User: I want to learn what makes a nanobody better against 8-oxo-dGTP diphosphatase, the enzyme that clears oxidized dGTP from the nucleotide pool. Which surface of it does the binder cover? I number both chains sequentially from these sequences, so the nanobody numbers are not a standard antibody scheme.
Target sequence: MTEVVAALIWDQNKFMICQRPDNKARGLLWEFVGGKVEPGETKEQALVRECQEELAITLNVGEVFMDVTHEYPDLTVHLTLFHATIREGIPQKLEHNDIRWITVDEIDQYEFCPADEEILRKLKVIM
Starting nanobody: DVQLQASGGGSVQAGGSLRLSCVASQNLSVRSILGWYRQVPGSQRERVALISLNDTYYAGSVEGRFTISRDNAKNSIYLQMNNLKPEDSAVYYCRAADGRAYWGQGTQVTVSS

Here is the predicted structure of the unmutated complex.
């Protein structure tokens, strides 16, 4: 089981979504920015590192919004999603095909990774 | 802009098969993410199957029984539904996403016990 962290990055009433590159598993599906936790890191440390590497930003990492476990044919993921905001930097798409800021009402306009399905349902209910 | 026309629904007894078709009004990009969803009245729309450039996904309730496929030459996506169960009864919708999503009209599937 792979430990993955991701950020629900807010700017007022919008949050950031990122499109996976077409040369990777689940290519062109949308997700939240993040990555694998490396040995010796806390989840929060991993998230700050991943956002610096992928977006060139420094996060303020907030509370956990939700965690989920999802089985893909190629791996099982335990995803922990944190509330976050940008402390410094302007996001750059260093690894993703595209980056967008969306409202909760726009979720249905995008095709997300299966692991994010429960998270998106919760966002639509409480927001 | 892009219009999707779903067909192939109908009534069938449990254990039977149906094949749904969805035809796009324009060529679908090979990068388009194509899918089938279903909805029972009073419930949220459920994702049943997806096909992308590199991957397929199936809901656990249909895995092993349903197969999504695409035919780019015919601008079509298909859902082969085998070993149908009464709980598969729903309106089925096709969807195409290429940055933004487009929905087809639904086709009713009714499975009798």
């Amino acid at each position: 089981m792979t430990e993955v962290v991701a950020a629900l990055i807010w700017d007022q009433n919008k949050f950031m979504i990122c499109q996976r590159p077409d040369n990777k598993a689940r290519g062109l599906l949308w997700e939240f920015v993040g990555g694998k936790v490396e040995p010796g890191e806390t989840k929060e440390q991993a998230l700050v590192r991943e956002c610096q590497e992928e977006l060139a930003i420094t996060l303020n990492v907030g509370e956990v919004f939700m965690d989920v476990t999802h089985e893909y044919p190629d791996l099982t993921v335990h995803l922990t999603l944190f509330h976050a905001t940008i402390r410094e930097g302007i996001p750059q798409k260093l690894e993703h095909n595209d980056i967008r800021w969306i409202t909760v009402d726009e979720i249905d306009q995008y095709e997300f990774c299966p692991a994010d399905e429960e998270i998106l349902r919760k966002l639509k209910v409480i927001m | 802009d892009v219009q999707l026309q779903a067909s192939g629904g109908g009534s069938v007894q449990a254990g039977g098969s149906l094949r749904l078709s969805c035809v796009a009004s324009q060529n679908l990009s090979v990068r388009s993410i194509l899918g089938w969803y279903r909805q029972v009245p009073g419930s949220q729309r459920e994702r049943v199957a997806l096909i992308s450039l590199n991957d397929t996904y199936y809901a656990g309730s249909v895995e092993g029984r349903f197969t999504i496929s695409r035919d780019n030459a015919k601008n079509s996506i298909y859902l082969q539904m085998n070993n149908l169960k009464p709980e598969d009864s729903a309106v089925y919708y096709c969807r195409a996403a290429d940055g933004r999503a487009y929905w087809g009209q639904g086709t009713q599937v009714t499975v009798s016990s």

Reply: The structures and the binding outcomes we discuss all come from a prediction model; none was measured in a laboratory. In the model, the nanobody covers a patch made of three parts. One is a loop running from D22 through A25, R26 and G27. Beside it lie the greasy strand residues L28 and L29. The third is an acidic, polar stretch: D108, Q109, Y110, E111, F112 and C113, with P114 and E117 just beyond.

The binder meets each part with suitable chemistry. In CDR1, R31 forms a salt bridge with the target's D22, and I33 packs against L28, L29 and E111. In CDR2, L50 packs on L29 and E111, the side chains of N54 and D55 hydrogen-bond to the backbone of D22 and R26, and Y57 rests on P114. In CDR3, R95 pairs with E111 and also bonds to the backbone of D108 and Y110, while A101 shares a backbone-to-backbone hydrogen bond with Q109. From the framework, R47 reaches E111 and E117, and Y37 bonds to E111.

User: Take that starting design as the parent. A101 sits late in CDR3 against Q109. What does A101V do?

Reply: A101V is predicted to be deleterious, so the parent stays. Alanine packs lightly on Q109 and holds it through the backbone. The model finds no reliable placement for valine, so its new contacts can't be read. Valine is only a somewhat larger nonpolar residue, and the contacts don't explain why it should do worse.

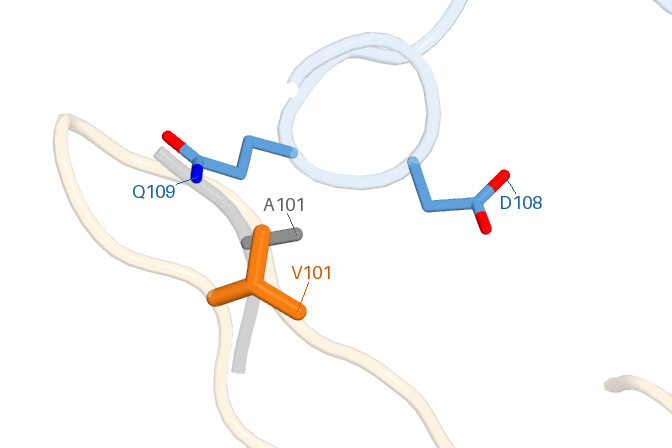
Close-up of A101V beside target residues D108 and Q109, with the old side chain in gray, the new one in orange and the target in blue. Dashes in these pictures mark polar contacts in a single prediction; the text follows the consensus of the predictions, so the two can differ.

User: Next is a pair on the same parent, L53F/G99E. L53 is in CDR2 near D22, and G99 is in CDR3 near R100, Q109 and Y110. How does the pair fare?

Reply: L53F/G99E ranks lower than the parent and is not carried forward. Both original residues only graze the target, and neither replacement gets a trustworthy position. A glutamate near the target's R100 might look attractive on charge alone, but the prediction doesn't bear that out. With two mutations made together, the loss can't be pinned on either.

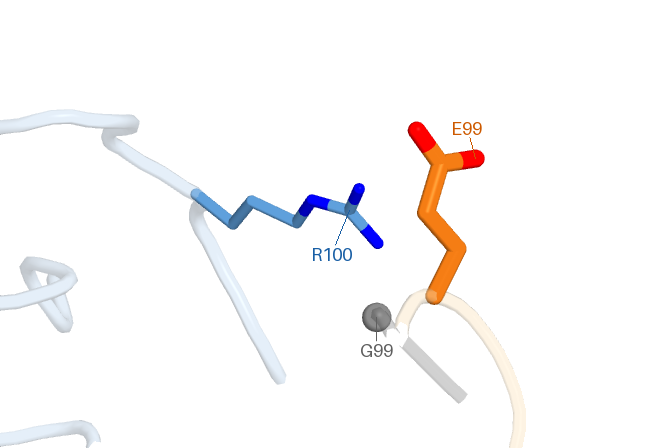
Close-up of G99E near target residue R100, with the variant laid onto the earlier design's pose.

User: Now Y57S. Y57 is the CDR2 tyrosine lying on P114. What happens with a serine there?

Reply: Y57S is expected to hurt binding, and the parent is kept. Tyrosine offers a broad aromatic face to the target's P114. Serine is small and polar, so the likely reason is the loss of that packing surface, though the model gives serine no clear position that would confirm it.

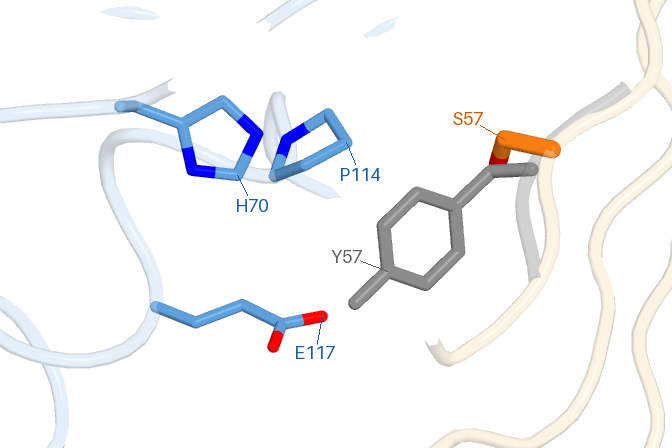
Close-up of Y57S with target residues H70, P114 and E117.

User: R95 in CDR3 makes a salt bridge with E111 and bonds to the backbone of D108 and Y110. What about R95N?

Reply: By the model, R95N is less likely to bind, so the parent is unchanged. Asparagine can still form hydrogen bonds, but it carries no positive charge to pair with E111. That missing charge is the plausible cause; asparagine's own contacts are not resolved.

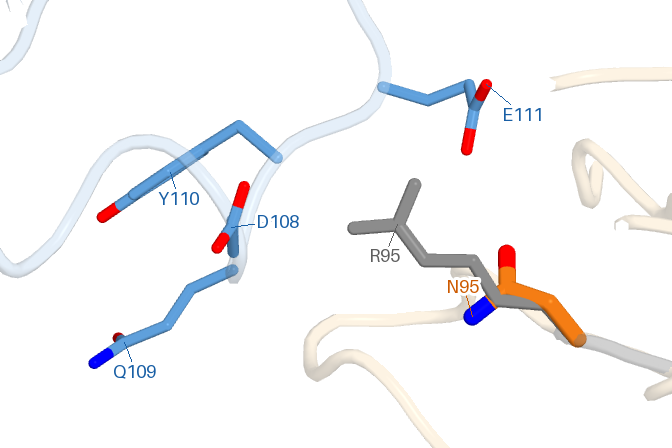
Close-up of R95N with target residues D108, Q109, Y110 and E111, the variant laid onto the earlier design's pose.

User: The next round changes R95 differently and adds a CDR2 mutation: N54K/R95T. N54 bonds to the backbone of D22. What does the model say?

Reply: N54K/R95T is computed to be unfavorable, and the parent stands. The threonine, like the asparagine before it, removes the positive charge facing E111, which fits the drop. The part played by N54K is unclear: it replaces a side chain that was bonding to the target, yet lysine could in principle suit the acidic D22. Neither new residue is placed reliably, and the pair leaves their effects mixed.

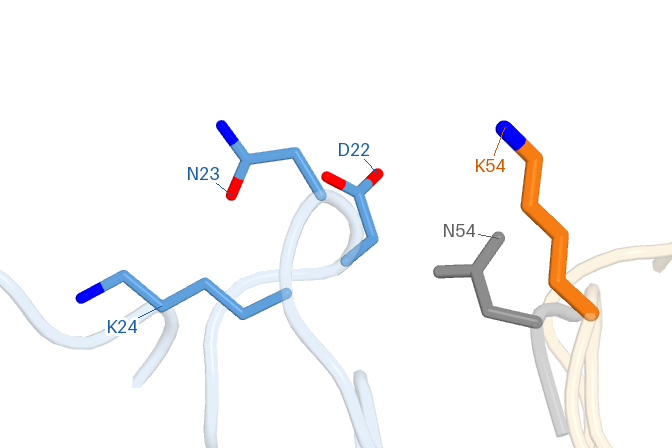
Close-up of N54K with target residues D22, N23 and K24, the variant laid onto the earlier design's pose.

User: Back to G99, this time with a nonpolar side chain and nothing else altered: G99V?

Reply: G99V is predicted to be deleterious; the parent remains. The glycine has only slight contact with R100, Q109 and Y110, so there is little at the interface to account for the change. Valine brings bulk without any polar group, which may suit this polar neighborhood poorly, but that is a tentative reading.

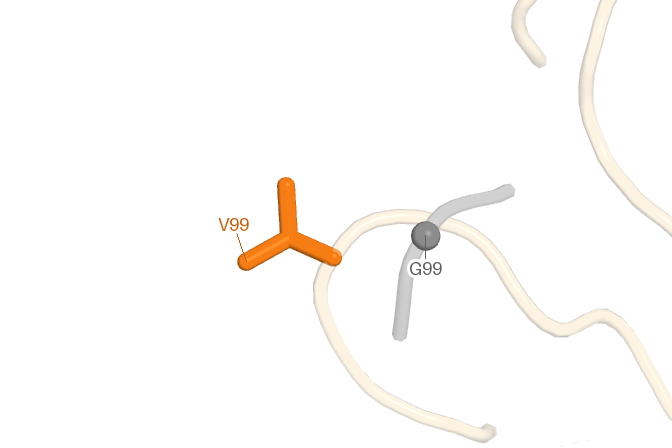
Close-up of G99V, with no target residue near enough to be drawn.

User: What about A97T? A97 is a CDR3 alanine that brushes E111.

Reply: A97T is predicted to be beneficial, and it becomes part of the new parent. T97 lightly touches both Q109 and E111. Elsewhere, L53 now packs on L28, while R95 gives up its bond to the backbone of Y110. A small side chain with a hydroxyl plausibly suits these two polar target residues, although the direct contacts remain slim for the gain.

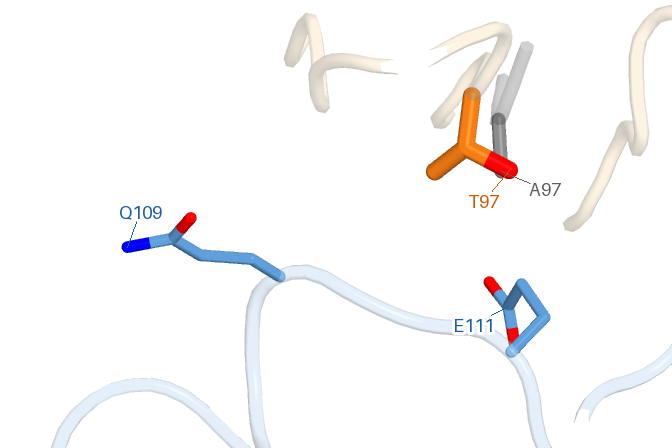
Close-up of A97T with target residues Q109 and E111.

User: With T97 now in the parent, what does T97P do?

Reply: T97P ranks far lower, so the parent keeps its threonine. Proline has no hydroxyl and is much more rigid, and either trait could disturb this part of CDR3. Its position is not predicted with any certainty, so we can't say which contacts are lost.

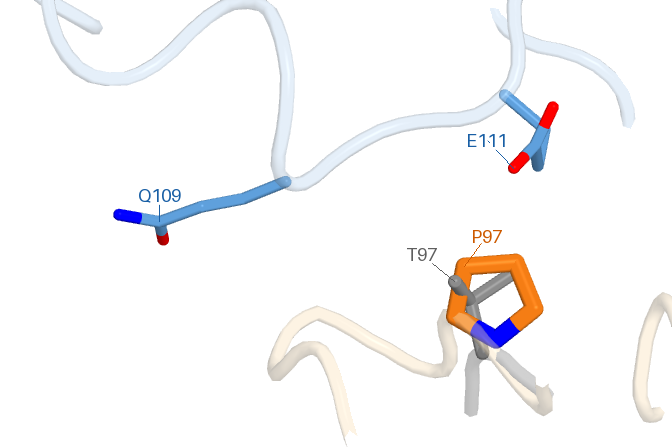
Close-up of T97P with target residues Q109 and E111.

User: Another pair: T56A/G99N. T56 is a CDR2 residue without a lasting contact to the target. G99, in this parent, makes a hydrogen bond from its backbone to R100. Does the pair help or hurt?

Reply: T56A/G99N is expected to help, and both mutations are carried forward. A56 is as free of target contact as the threonine was. N99 loses the backbone bond and merely touches R100. Y57 gains packing on Y72, while A101 no longer packs on Q109. Asparagine is polar and uncharged, which may be tolerable beside R100, but the pair doesn't show which mutation matters, and the contacts don't settle it.

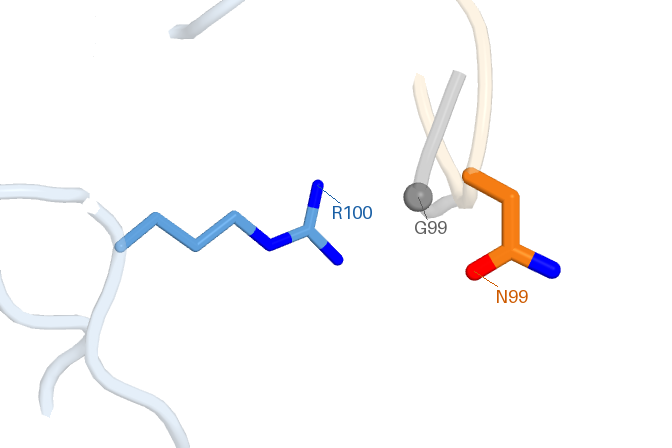
Close-up of G99N with target residue R100.

User: In this new parent, A101 only skims Q109. What does A101P do?

Reply: A101P is computed to be favorable, and P101 joins the parent. The proline packs on Q109, restoring a contact that had faded, while R95 loses its packing on E111 but keeps the salt bridge. The proline's rigid ring may provide a steadier surface against Q109. Added nonpolar bulk alone is not a safe rule, since A101V ranks lower, albeit in an earlier parent.

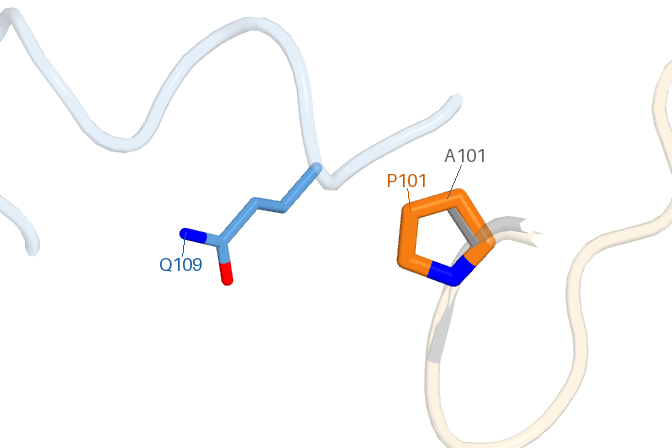
Close-up of A101P with target residue Q109.

User: Now V30S/N54G. V30 is in CDR1 and N54 in CDR2, and in the current parent neither has a steady contact with the target. What is predicted?

Reply: V30S/N54G is predicted to be neutral, so the parent stays as it is. Neither serine nor glycine gains a lasting contact. That agrees with the simplest inference: positions that don't engage the target have little direct leverage on it. N54's earlier bond to the D22 backbone is already absent from this parent.

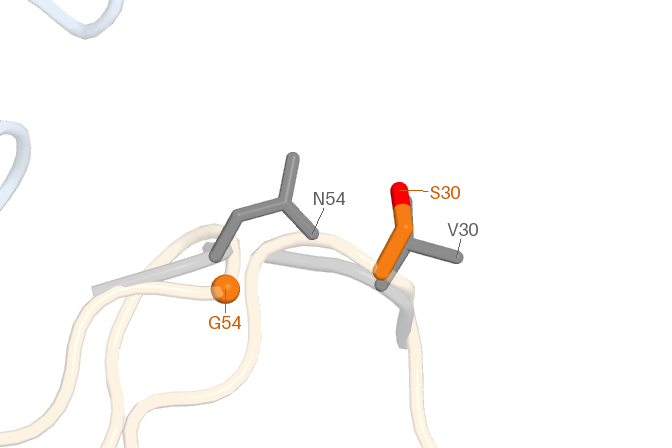
Close-up of V30S and N54G, with no target residue near enough to be drawn.

User: V30S comes up again, now with a CDR3 mutation: V30S/D98Q. D98 also lacks a steady contact. Where does this one land?

Reply: V30S/D98Q ranks about level with the parent, which is retained. S30 and Q98 both stay clear of the target, as V30 and D98 did. Removing the negative charge at position 98 makes no visible difference in this pair, plausibly because nothing on the target is engaging it.

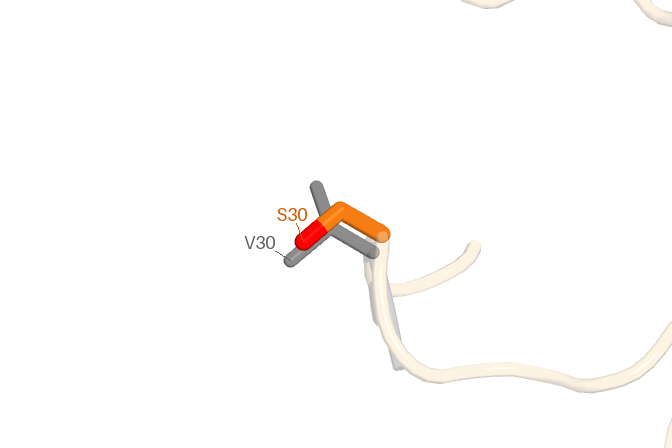
Close-up of V30S, with no target residue near enough to be drawn.

User: Y57 now packs on R26, L29 and P114, and its side chain bonds to the backbone of R26. What if it becomes proline, Y57P?

Reply: Y57P is expected to hurt badly, and the parent keeps its tyrosine. Proline still packs on P114, but the contacts with R26 and L29 disappear, along with the hydrogen bond. It is a smaller side chain with no hydroxyl, so it likely can't do the tyrosine's several jobs at once.

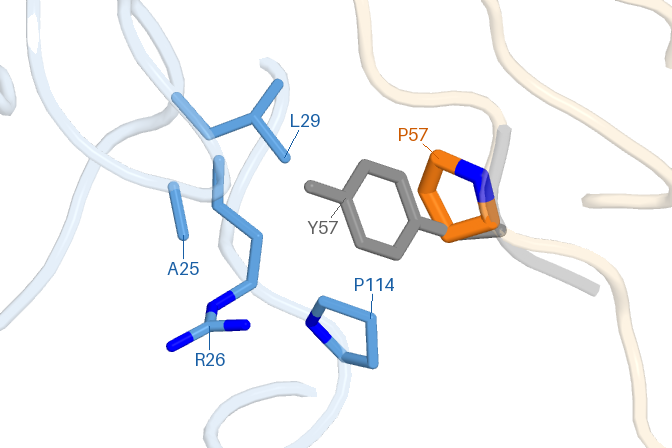
Close-up of Y57P with target residues A25, R26, L29 and P114.

User: T97 touches Q109 and E111 only lightly. Would a longer polar side chain, T97Q, change things?

Reply: T97Q is computed to be strongly unfavorable, so T97 stays. On paper the contacts look richer: Q97 bonds to the backbone of Q109 and packs on E111, and R95 regains packing on E111. The ranking still falls a long way. Glutamine's extra length may crowd this spot, but the listed contacts don't show a cost. More contact is not automatically better.

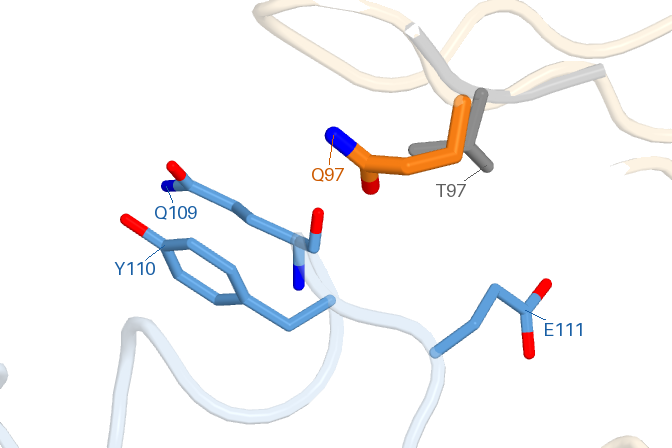
Close-up of T97Q with target residues Q109, Y110 and E111.

User: Back at position 57, what about an acidic residue, Y57D?

Reply: Y57D ranks far below the parent and is dropped. Aspartate lacks the aromatic surface that covers L29 and P114, the likeliest reason for the loss. Its negative charge might have appealed to R26, but any such benefit is not enough in the prediction, and the new side chain's placement is uncertain.

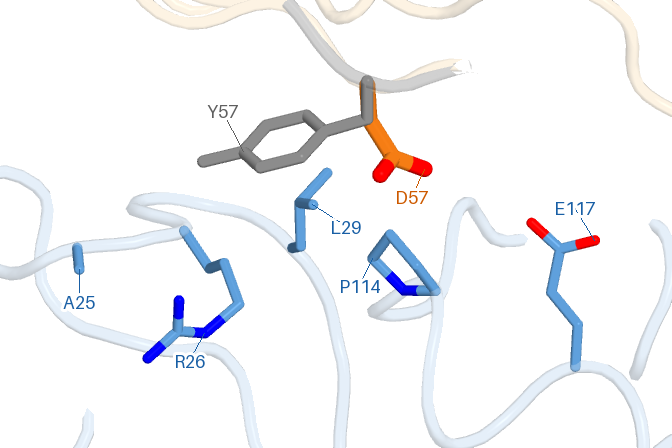
Close-up of Y57D with target residues A25, R26, L29, P114 and E117, the variant laid onto the earlier design's pose.

User: Next, R31K/S52I. R31 is the CDR1 arginine paired with D22 and packed on L28. S52, in CDR2, bonds to the backbone of G27 and packs on L29. What is the result?

Reply: R31K/S52I is predicted to be highly deleterious, and the parent holds. Lysine keeps the positive charge that D22 calls for, whereas isoleucine can't replace the serine's hydrogen bond to G27. That makes S52I a reasonable suspect, but this round alone can't separate the two, and neither new residue has a dependable position.

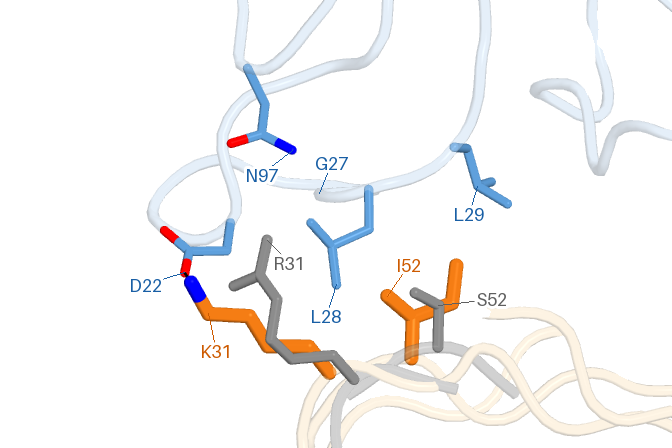
Close-up of R31K and S52I with target residues D22, G27, L28, L29 and N97.

User: Then D55P/R95S. D55 now only grazes R26, while R95 pairs with E111 and bonds to the backbone of D108. How does it do?

Reply: D55P/R95S is much less likely to bind, by the model, and the parent is unchanged. Serine is short and uncharged, so it can't make the salt bridge with E111; this matches the losses seen with R95N and N54K/R95T. D55P may add to the damage, but its share is unknown, and the model places neither replacement clearly.

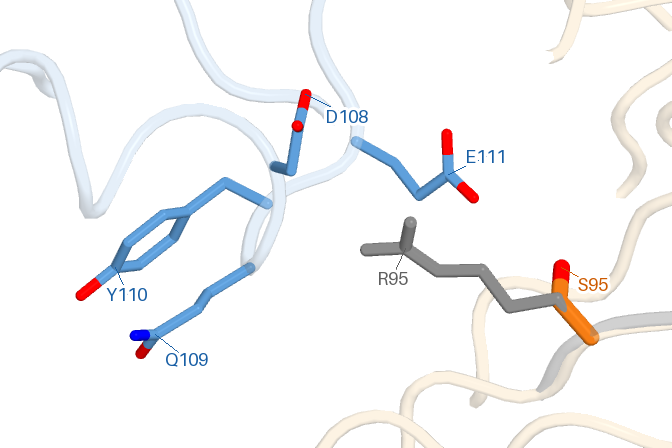
Close-up of R95S with target residues D108, Q109, Y110 and E111, the variant laid onto the earlier design's pose.

User: S52 is now tested by itself, with a large aromatic residue: S52W?

Reply: S52W falls far below the parent in the ranking, so the serine is kept. Tryptophan is far bulkier and takes away the hydroxyl side chain that bonds to the G27 backbone. Crowding, the lost bond, or both could be responsible. As a single mutation, it shows that position 52 itself is sensitive, though it doesn't prove that S52I caused the earlier drop.

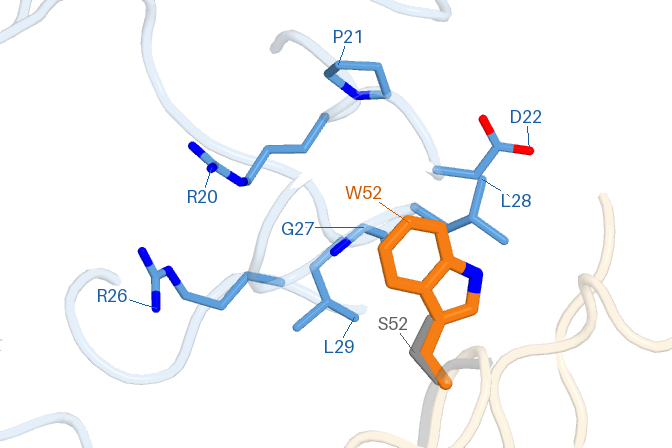
Close-up of S52W with target residues R20, P21, D22, R26, G27, L28 and L29, the variant laid onto the earlier design's pose.

User: And L53R/Y57E? In the parent, L53 packs on D22, G27 and L28, and Y57 has the contacts you described.

Reply: L53R/Y57E is expected to hurt severely, and the parent is retained. R53 does gain a salt bridge with D22, but it loses its packing on G27 and L28. E57 still packs on R26 and P114, yet gives up L29 and the hydrogen bond to the R26 backbone. S52 also loses its packing on L29, while R95 gains packing on E111. The poor results of the single mutations at Y57 make Y57E a likely contributor, but the role of L53R stays open.

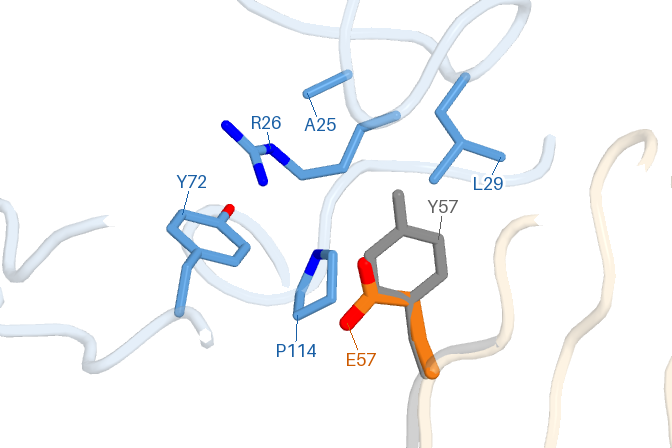
Close-up of Y57E with target residues A25, R26, L29, Y72 and P114.

User: Which design is best overall, and how does it differ from the start?

Reply: The best is the parent that has stood since A101P. It carries A97T, T56A, G99N and A101P, and it is predicted to rank far better than the starting design. The model is confident in its interface.
Final nanobody: DVQLQASGGGSVQAGGSLRLSCVASQNLSVRSILGWYRQVPGSQRERVALISLNDAYYAGSVEGRFTISRDNAKNSIYLQMNNLKPEDSAVYYCRATDNRPYWGQGTQVTVSS

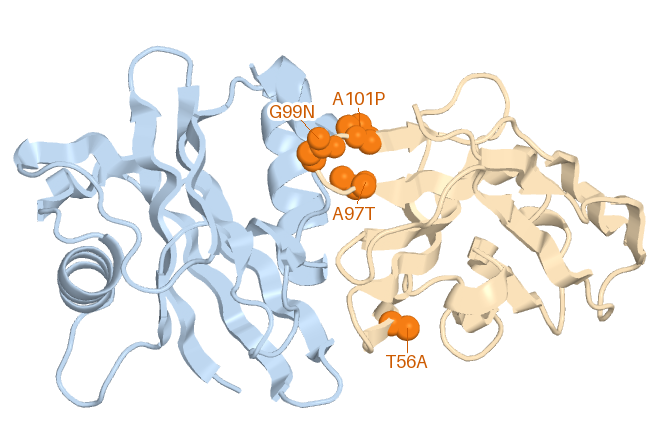
The whole final complex, with the target in pale blue, the binder in pale orange and the side chains that differ from the start as orange spheres.

User: So what does this target want from a binder?

Reply: The predictions favor matching each part of the patch with its own chemistry. For the acidic stretch, keep a positive charge at position 95: every replacement tried there is uncharged and ranks lower, though only R95N is tested alone. R47 also pairs with E111 and E117, and R31 with D22. Those contacts argue for keeping both arginines, but R47 is never varied, and R31 only alongside S52I.

For the greasy strand and its edge, I33 and L50 offer nonpolar surface to L28 and L29, and L53 packs on L28. Position 57 favors a large aromatic residue that can also hydrogen-bond: serine, proline and aspartate each do worse alone, and glutamate does worse in a pair. Position 52 favors the small, hydroxyl-bearing serine, which reaches the G27 backbone; avoid tryptophan, and treat isoleucine with suspicion.

Around Q109, the predictions favor small, polar threonine at 97 over alanine, proline or glutamine, and proline at 101 over alanine. Valine at 101 ranks lower in the earlier parent. At 99, valine does worse alone and glutamate does worse in a pair, while asparagine belongs to a favorable pair whose credit can't be divided.

Positions 30, 54 and 98 look tolerant in the later parent, at least for the paired mutations tried. The broader caution is to avoid trading a well-fitted side chain for one attractive new contact: T97Q and L53R/Y57E both gain contacts, and both are predicted to be much worse.